# An antibody Fv against ribosomal protein uL23

The target was uL23, a protein of the large ribosomal subunit, from Candidatus Moranbacteria. Its site comprised a glutamate-bearing helix, the loop after it, and stretches near both ends of the chain.

Target sequence: MKESPLATRVLSRPRVTEKAYALNALNQYVFVVAKTATKKSVKRAVEEAYAVAVEKVRIIRLPAKKRVFGKNTGSKSAIKKAIISVAKGQTIELFKGGM

Starting Fv: VH: QVQLVQSGAEVKKPGSSVKVSCKASGGSLYIYFVSWVRQAPGQGLEWMGWINRYSDRENYAQKFQGRVIITADESSNTAYMELNSLKSEDTAVYYCAKVGEYEDSSGRLVPTLAYGIWGQGTMVTVSS VL: DIVLTQTPLSLPVSLGDQASISCRSSQSLLDIFGITRLHWYLQKPGQSPKLLIYKVSNRYSGVPDRFSGSGSGTDFTLKISRVEAEDLGVYFCSQTNLSMPLTFGAGTKLELK

Here is the predicted structure of the unmutated complex.
Amino acid sequence: MKESPLATRVLSRPRVTEKAYALNALNQYVFVVAKTATKKSVKRAVEEAYAVAVEKVRIIRLPAKKRVFGKNTGSKSAIKKAIISVAKGQTIELFKGGM
Amino acid sequence: QVQLVQSGAEVKKPGSSVKVSCKASGGSLYIYFVSWVRQAPGQGLEWMGWINRYSDRENYAQKFQGRVIITADESSNTAYMELNSLKSEDTAVYYCAKVGEYEDSSGRLVPTLAYGIWGQGTMVTVSS
Amino acid sequence: DIVLTQTPLSLPVSLGDQASISCRSSQSLLDIFGITRLHWYLQKPGQSPKLLIYKVSNRYSGVPDRFSGSGSGTDFTLKISRVEAEDLGVYFCSQTNLSMPLTFGAGTKLELK
């Protein structure tokens, strides 16, 4: 076996928040992606996993944040997200999974 | 409604090559994600590879790596499969197939993630 | 590669019978997106495969409701509630797990007694 499928190396889970769901009406889909993900690798991964044409990818990096709460110090992990625009007339059904 | 029409049957000698075409009609761009599958007489189905023109990628089954070339031509809406160094065991019906779709409540097409649209098949016979 | 094992390999029936075909996968077909990409096809002699059921239990367009699919993980079943003459042929299960090689079961021949 040469290597893991591109989709599993690049994509984590789709985001299912209300804000992410509103973008689905605009044919845009949000995924948490690997730290090493690029626009090119995300486009390939989505097209191969969902059999759709991807027109545009935007990468959003939310850097780690420090939080101070009283004497405690914590940090929030960095998150890399991608917003995927799918070709007109196609869609991704993210919630048809099962029970 | 998308239809896949394949080129006609071919008889080939061992060591030669064959190139099978698969033309999509109905104005669809969905040939961008096309698989090729073959079936030897009396045998099951065997996947050969796929092409995705949007990512400019091909993926071939290990058995065919180095012998198969899958391409697509956007201007003619046609995909191609070329198999080189033919042997008698390559005698089979060769199919192109495209992912089937269904329509969601807003009229958009959702891929089933299964191959639902198949060409009629192309018989390739390899004999001396 | 993911191996799909079908049983039985031959299923003789009378018209009107219920038929049940099993497909077992060498590994779980549930992917990280919560999708199980197990599908069922019917192939008649001289014809291309016809998609019946996609993603375990969804009937493809134009497929009669006497066909149903079920299962999870590694074990899947196709049922025909009342076999009709047009249902005779070879049934294949297939999987399309995430950019992995597409594989097929060996087939189950549904034939008259």

All structures and binding outcomes here are predictions, with no experimental measurements behind them. Residues are numbered sequentially along each chain, not by an antibody scheme. A script chose the substitutions, and each trial was compared with the parent sequence, the best design up to that point.

## Aromatic contacts of both chains

Trial 1. For the light-chain F33Y variant, predicted affinity fell sharply. The phenylalanine had rested against target L11 and Y50, a largely nonpolar patch. The variant could not be placed reliably on the target, so the cost of burying a hydroxyl there is only a possible explanation.

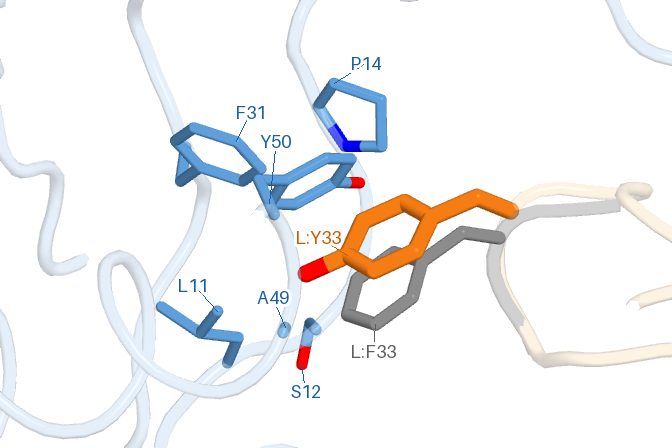
Light-chain F33Y laid onto the parent's pose, with the old side chain gray, the new one orange and target residues, including L11 and Y50, blue. These views use one predicted model apiece and draw its polar contacts as dashes; the text follows the consensus of the predictions, so the two can differ.

Trial 2. Heavy-chain F33K with Y54E was likely a major setback for predicted binding. Heavy-chain F33 had covered target E48 and A51, and heavy-chain Y54 had lain against target E47 and A53. No dependable pose emerged. Putting charges where rings had met alanines plausibly spoiled the packing, though neither substitution was tested alone.

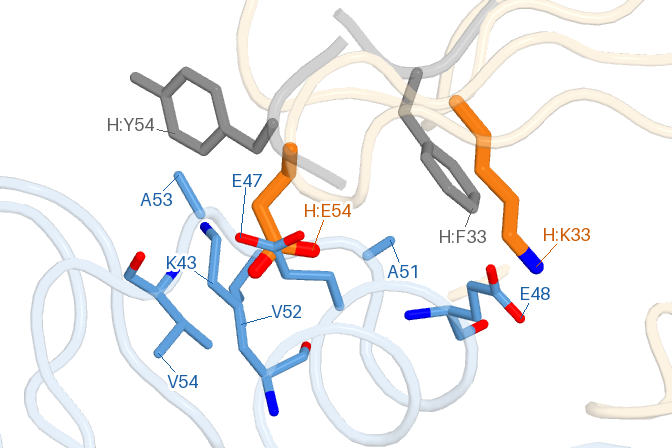
Heavy-chain F33K and Y54E laid onto the parent's pose, near target E47, E48, A51 and A53.

Trial 3. When heavy-chain Y102K and light-chain F33Y were introduced, predicted binding was weakened. The lysine gave up the hydrogen bond from heavy-chain Y102 to target E93 and formed no salt bridge in return. Light-chain Y33 hydrogen-bonded to the backbone of target A7 and L11, but neighboring light-chain I32 lost target T8. The contacts do not explain why the pair fared less badly than F33Y alone.

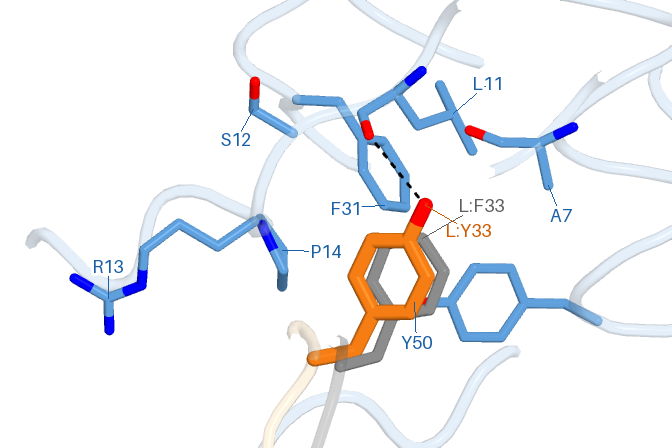
Light-chain F33Y among target A7, L11, R13, P14 and Y50.

Trial 4. Heavy-chain Y54A with light-chain N97D probably improved binding, as modelled. The alanine kept the tyrosine's contacts with target E47 and A53, and its backbone gained a hydrogen bond to target K43, suggesting that the ring was unnecessary. Light-chain position 97 had no lasting contact before or after, but may still have contributed. Both substitutions were carried forward.

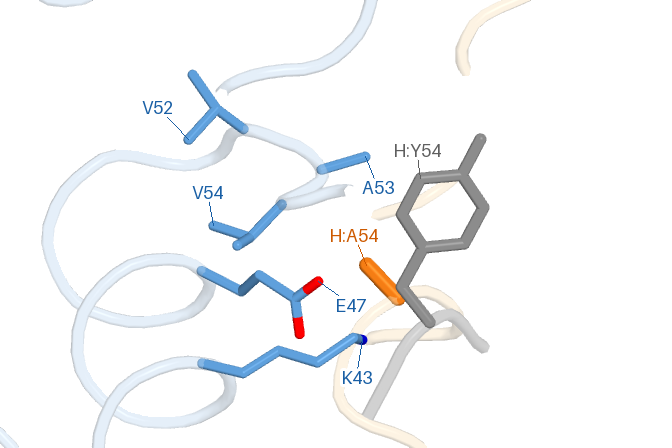
Heavy-chain Y54A beside target K43, E47 and A53.

## Around CDR-H3 and CDR-H2

Trial 5. With heavy-chain E101Q made, predicted binding stayed put. The glutamate had only grazed target Q90, and the glutamine held no contact, so this charge seemed to matter little. A few contacts elsewhere lapsed without evident cost, and the parent sequence was retained.

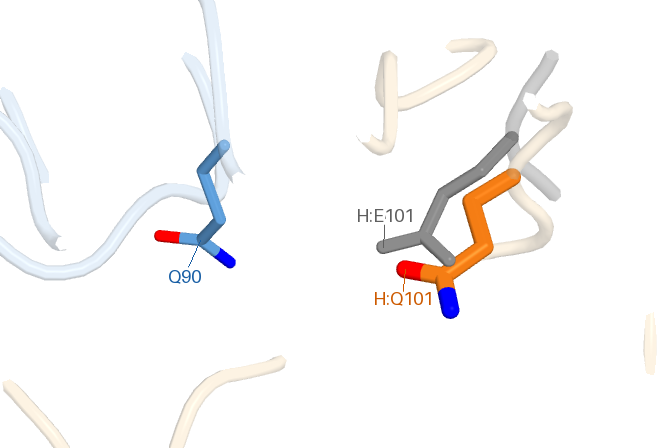
Heavy-chain E101Q near target Q90.

Trial 6. In the predictions, heavy-chain N52L appeared to boost binding. The asparagine had brushed target E47 and E48, whereas leucine settled against target E47 and A53. A nonpolar side chain probably suited the alanine methyl and the glutamate's carbon stem. Heavy-chain I31 also gained packing with target A53 and A87 and a backbone hydrogen bond to target Q90, while heavy-chain F33 and A54 shed some contacts. N52L joined the parent sequence.

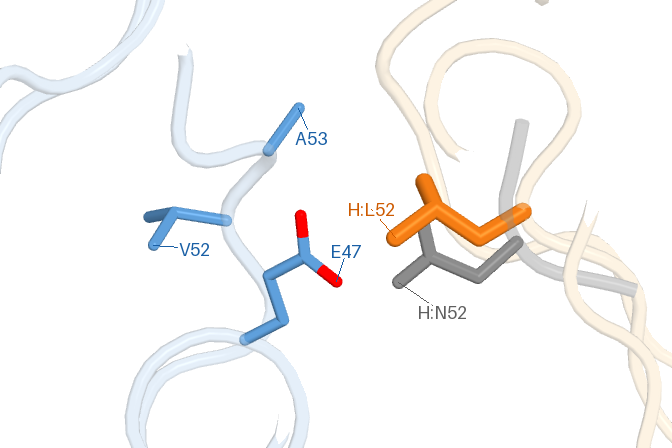
Heavy-chain N52L near target E47, V52 and A53, with the parent laid onto the new pose.

Trial 7. For the heavy-chain A114G variant, computed affinity stayed level. Neither residue engaged the target, and the substitution was not kept.

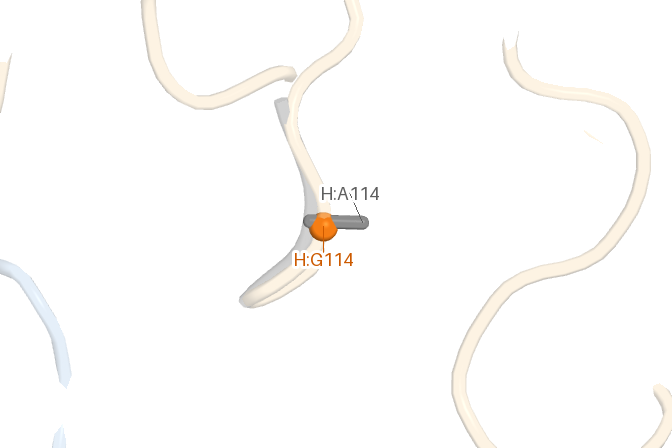
Heavy-chain A114G, with no target residue close enough to draw.

Trial 8. Heavy-chain F33M with the reversion L52N was likely a severe setback for predicted binding. Methionine only skimmed target E48, where the ring had covered target E47 and A51. Asparagine hydrogen-bonded to the backbone of target E47, but heavy-chain I31 lost target A87 and Q90. Given trial 6, the reversion probably accounted for part of the drop, and losing the ring may have added to it.

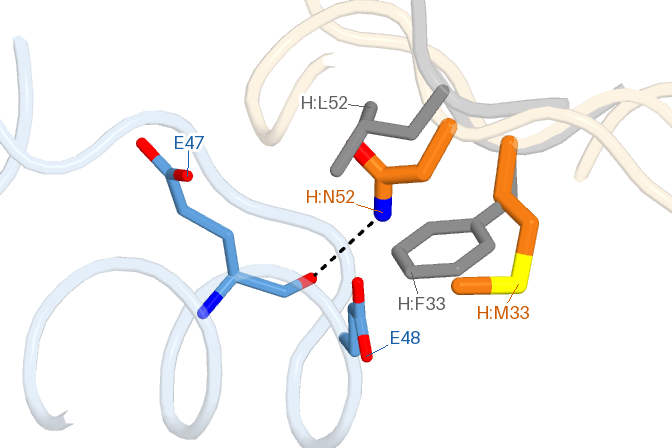
Heavy-chain F33M and L52N near target E47 and E48, with the parent laid onto the new pose.

## CDR-H1 and the CDR3 loops

Trial 9. When heavy-chain Y30R and light-chain P101R were introduced, predicted binding was improved. Neither position touched the target consistently, before or after, so direct contacts do not explain the gain. A close approach of like charges, heavy-chain D104 and target E93, disappeared, and added positive charge may have suited the site's glutamates at a distance. Both arginines were carried forward, their separate effects unknown.

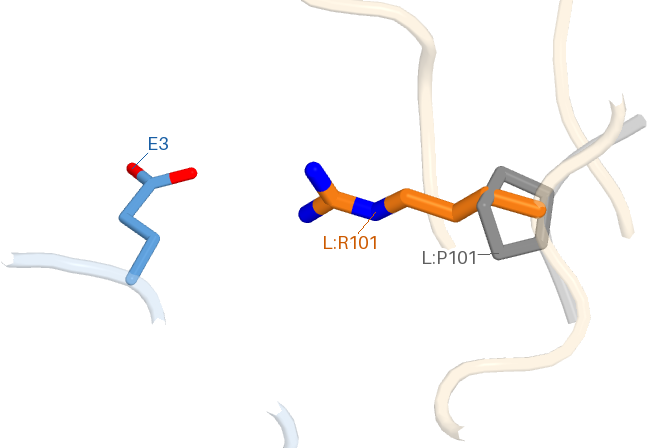
Light-chain P101R with target E3.

Trial 10. Heavy-chain F33Y with L113P probably made no difference to modelled binding. Tyrosine preserved the ring's contacts with target E47 and A51 and added hydrogen bonds to the backbone of target E47 and E48. Proline, however, gave up leucine's packing against target Y50. A gain and a loss may have cancelled, or both may have been small. Neither substitution was kept.

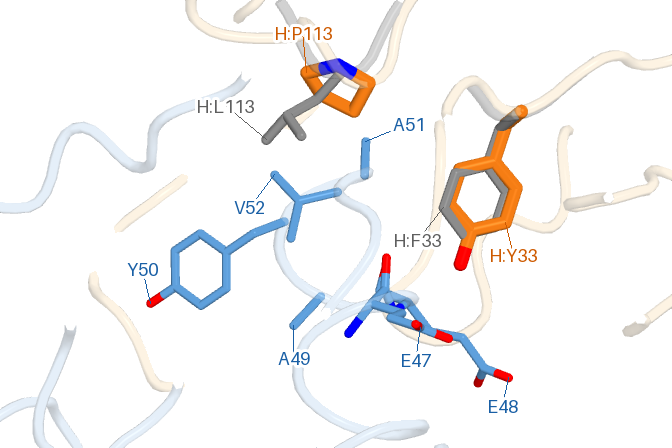
Heavy-chain F33Y and L113P along target E47 to V52.

Trial 11. With heavy-chain Y32F in place, expected binding held steady. The tyrosine had lightly touched target G89 and Q90, and phenylalanine still grazed the latter, so the hydroxyl seemed dispensable. The parent sequence stood.

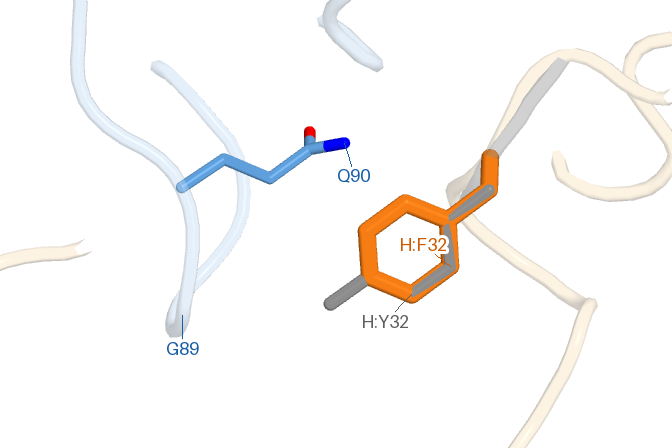
Heavy-chain Y32F beside target G89 and Q90.

Trial 12. As computed, heavy-chain Y32N with F33H appeared to compromise binding. Asparagine made no lasting contact, and the smaller, more polar histidine scarcely reached target A51. Adjacent heavy-chain I31 lost its hold on target A87 and Q90, suggesting that one or both original rings helped seat the loop. New contacts, including a salt bridge from light-chain K55 to target E93, did not compensate.

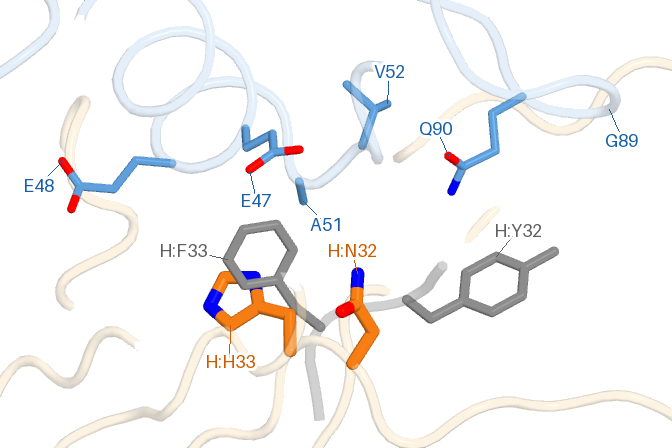
Heavy-chain Y32N and F33H near target E47, A51, G89 and Q90.

Trial 13. For the variant with heavy-chain V110A and light-chain L98P, predicted affinity stayed level. Alanine lost most of valine's contact with target T91 and E93, but heavy-chain D104 picked up both residues, perhaps offsetting the loss. Proline kept target P5 and traded target A7 and A49 for T8. The pair was not adopted.

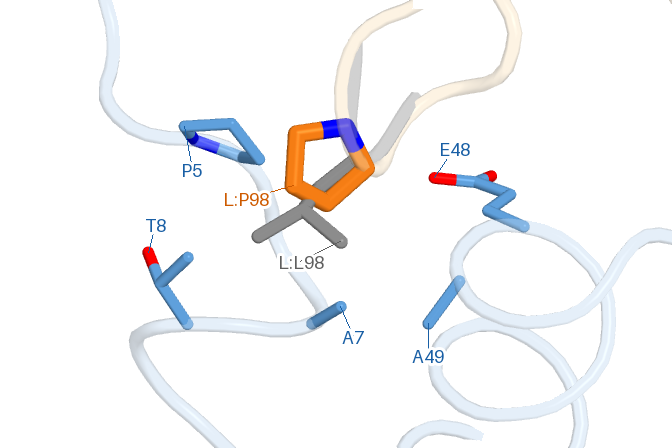
Light-chain L98P near target P5, A7, T8 and A49.

## CDR-H2, CDR-L1 and CDR-H3

Trial 14. Heavy-chain L52G with light-chain R37G was likely a large setback for modelled binding. The glycines removed both leucine's packing against target E47 and arginine's hydrogen bond to the backbone of target A49. The pose shifted, and heavy-chain S55 lost its hydrogen bonds to target K43 and E47. Each chain had lost a hold on the same helix, and the damage cannot be assigned to either alone.

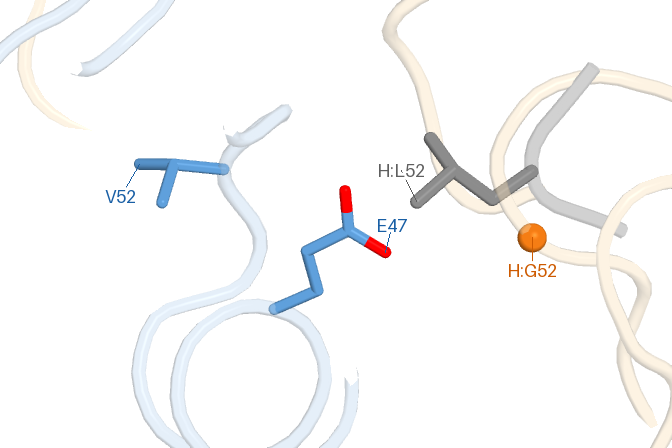
Heavy-chain L52G beside target E47 and V52.

Trial 15. When heavy-chain E103K was introduced, predicted binding was left essentially unchanged. Neither side chain held a target contact, and extra positive charge evidently did not help at every position. It was not kept.

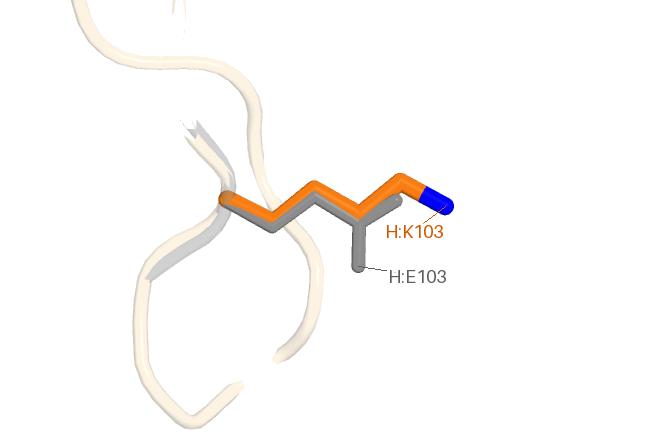
Heavy-chain E103K, with no target residue within drawing distance.

Trial 16. Heavy-chain R108Q with L113V probably made no difference to computed binding. Glutamine stayed against target T91 but lacked arginine's hydrogen bond to the backbone of target N24. The shorter valine only brushed target Y50, where leucine had packed. Both lost contacts therefore seemed expendable, and the parent sequence remained.

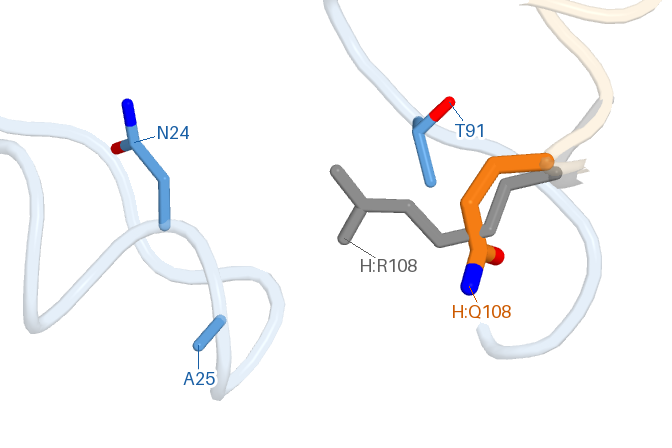
Heavy-chain R108Q near target N24, A25 and T91.

## The whole interface

The best design came from trial 9 and was predicted to bind far better than the starting Fv. It carried heavy-chain Y30R, N52L and Y54A with light-chain N97D and P101R.

Final Fv: VH: QVQLVQSGAEVKKPGSSVKVSCKASGGSLRIYFVSWVRQAPGQGLEWMGWILRASDRENYAQKFQGRVIITADESSNTAYMELNSLKSEDTAVYYCAKVGEYEDSSGRLVPTLAYGIWGQGTMVTVSS VL: DIVLTQTPLSLPVSLGDQASISCRSSQSLLDIFGITRLHWYLQKPGQSPKLLIYKVSNRYSGVPDRFSGSGSGTDFTLKISRVEAEDLGVYFCSQTDLSMRLTFGAGTKLELK

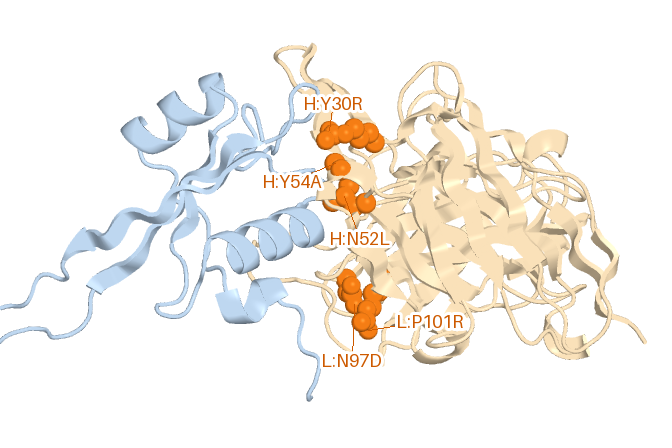
The final complex, with the target pale blue, the binder pale orange and side chains that differ from the start as orange spheres.

The predictions favored nonpolar packing around target E47 to A53. That meant leucine at heavy-chain 52, the only substitution that helped in isolation, and phenylalanine, or possibly tyrosine, at heavy-chain 33. Alanine sufficed at heavy-chain 54. At light-chain 33 they favored phenylalanine, lodged among target A7, L11, P14, F31 and Y50.

Polar contacts surrounded this core in the final model. Light-chain R37 reached the backbone of target A49, heavy-chain S55 hydrogen-bonded to target K43 and E47, and heavy-chain Y102 to target E93. Heavy-chain R57 formed salt bridges with target E47 and E48. None of these was tested alone. Heavy-chain 101, 103, 108, 110, 113 and 114 tolerated the substitutions tried.

The predictions argued against tyrosine at light-chain 33. On the evidence of paired substitutions, they also disfavored lysine, methionine or histidine at heavy-chain 33, and stripping heavy-chain 52 and light-chain 37 to glycine.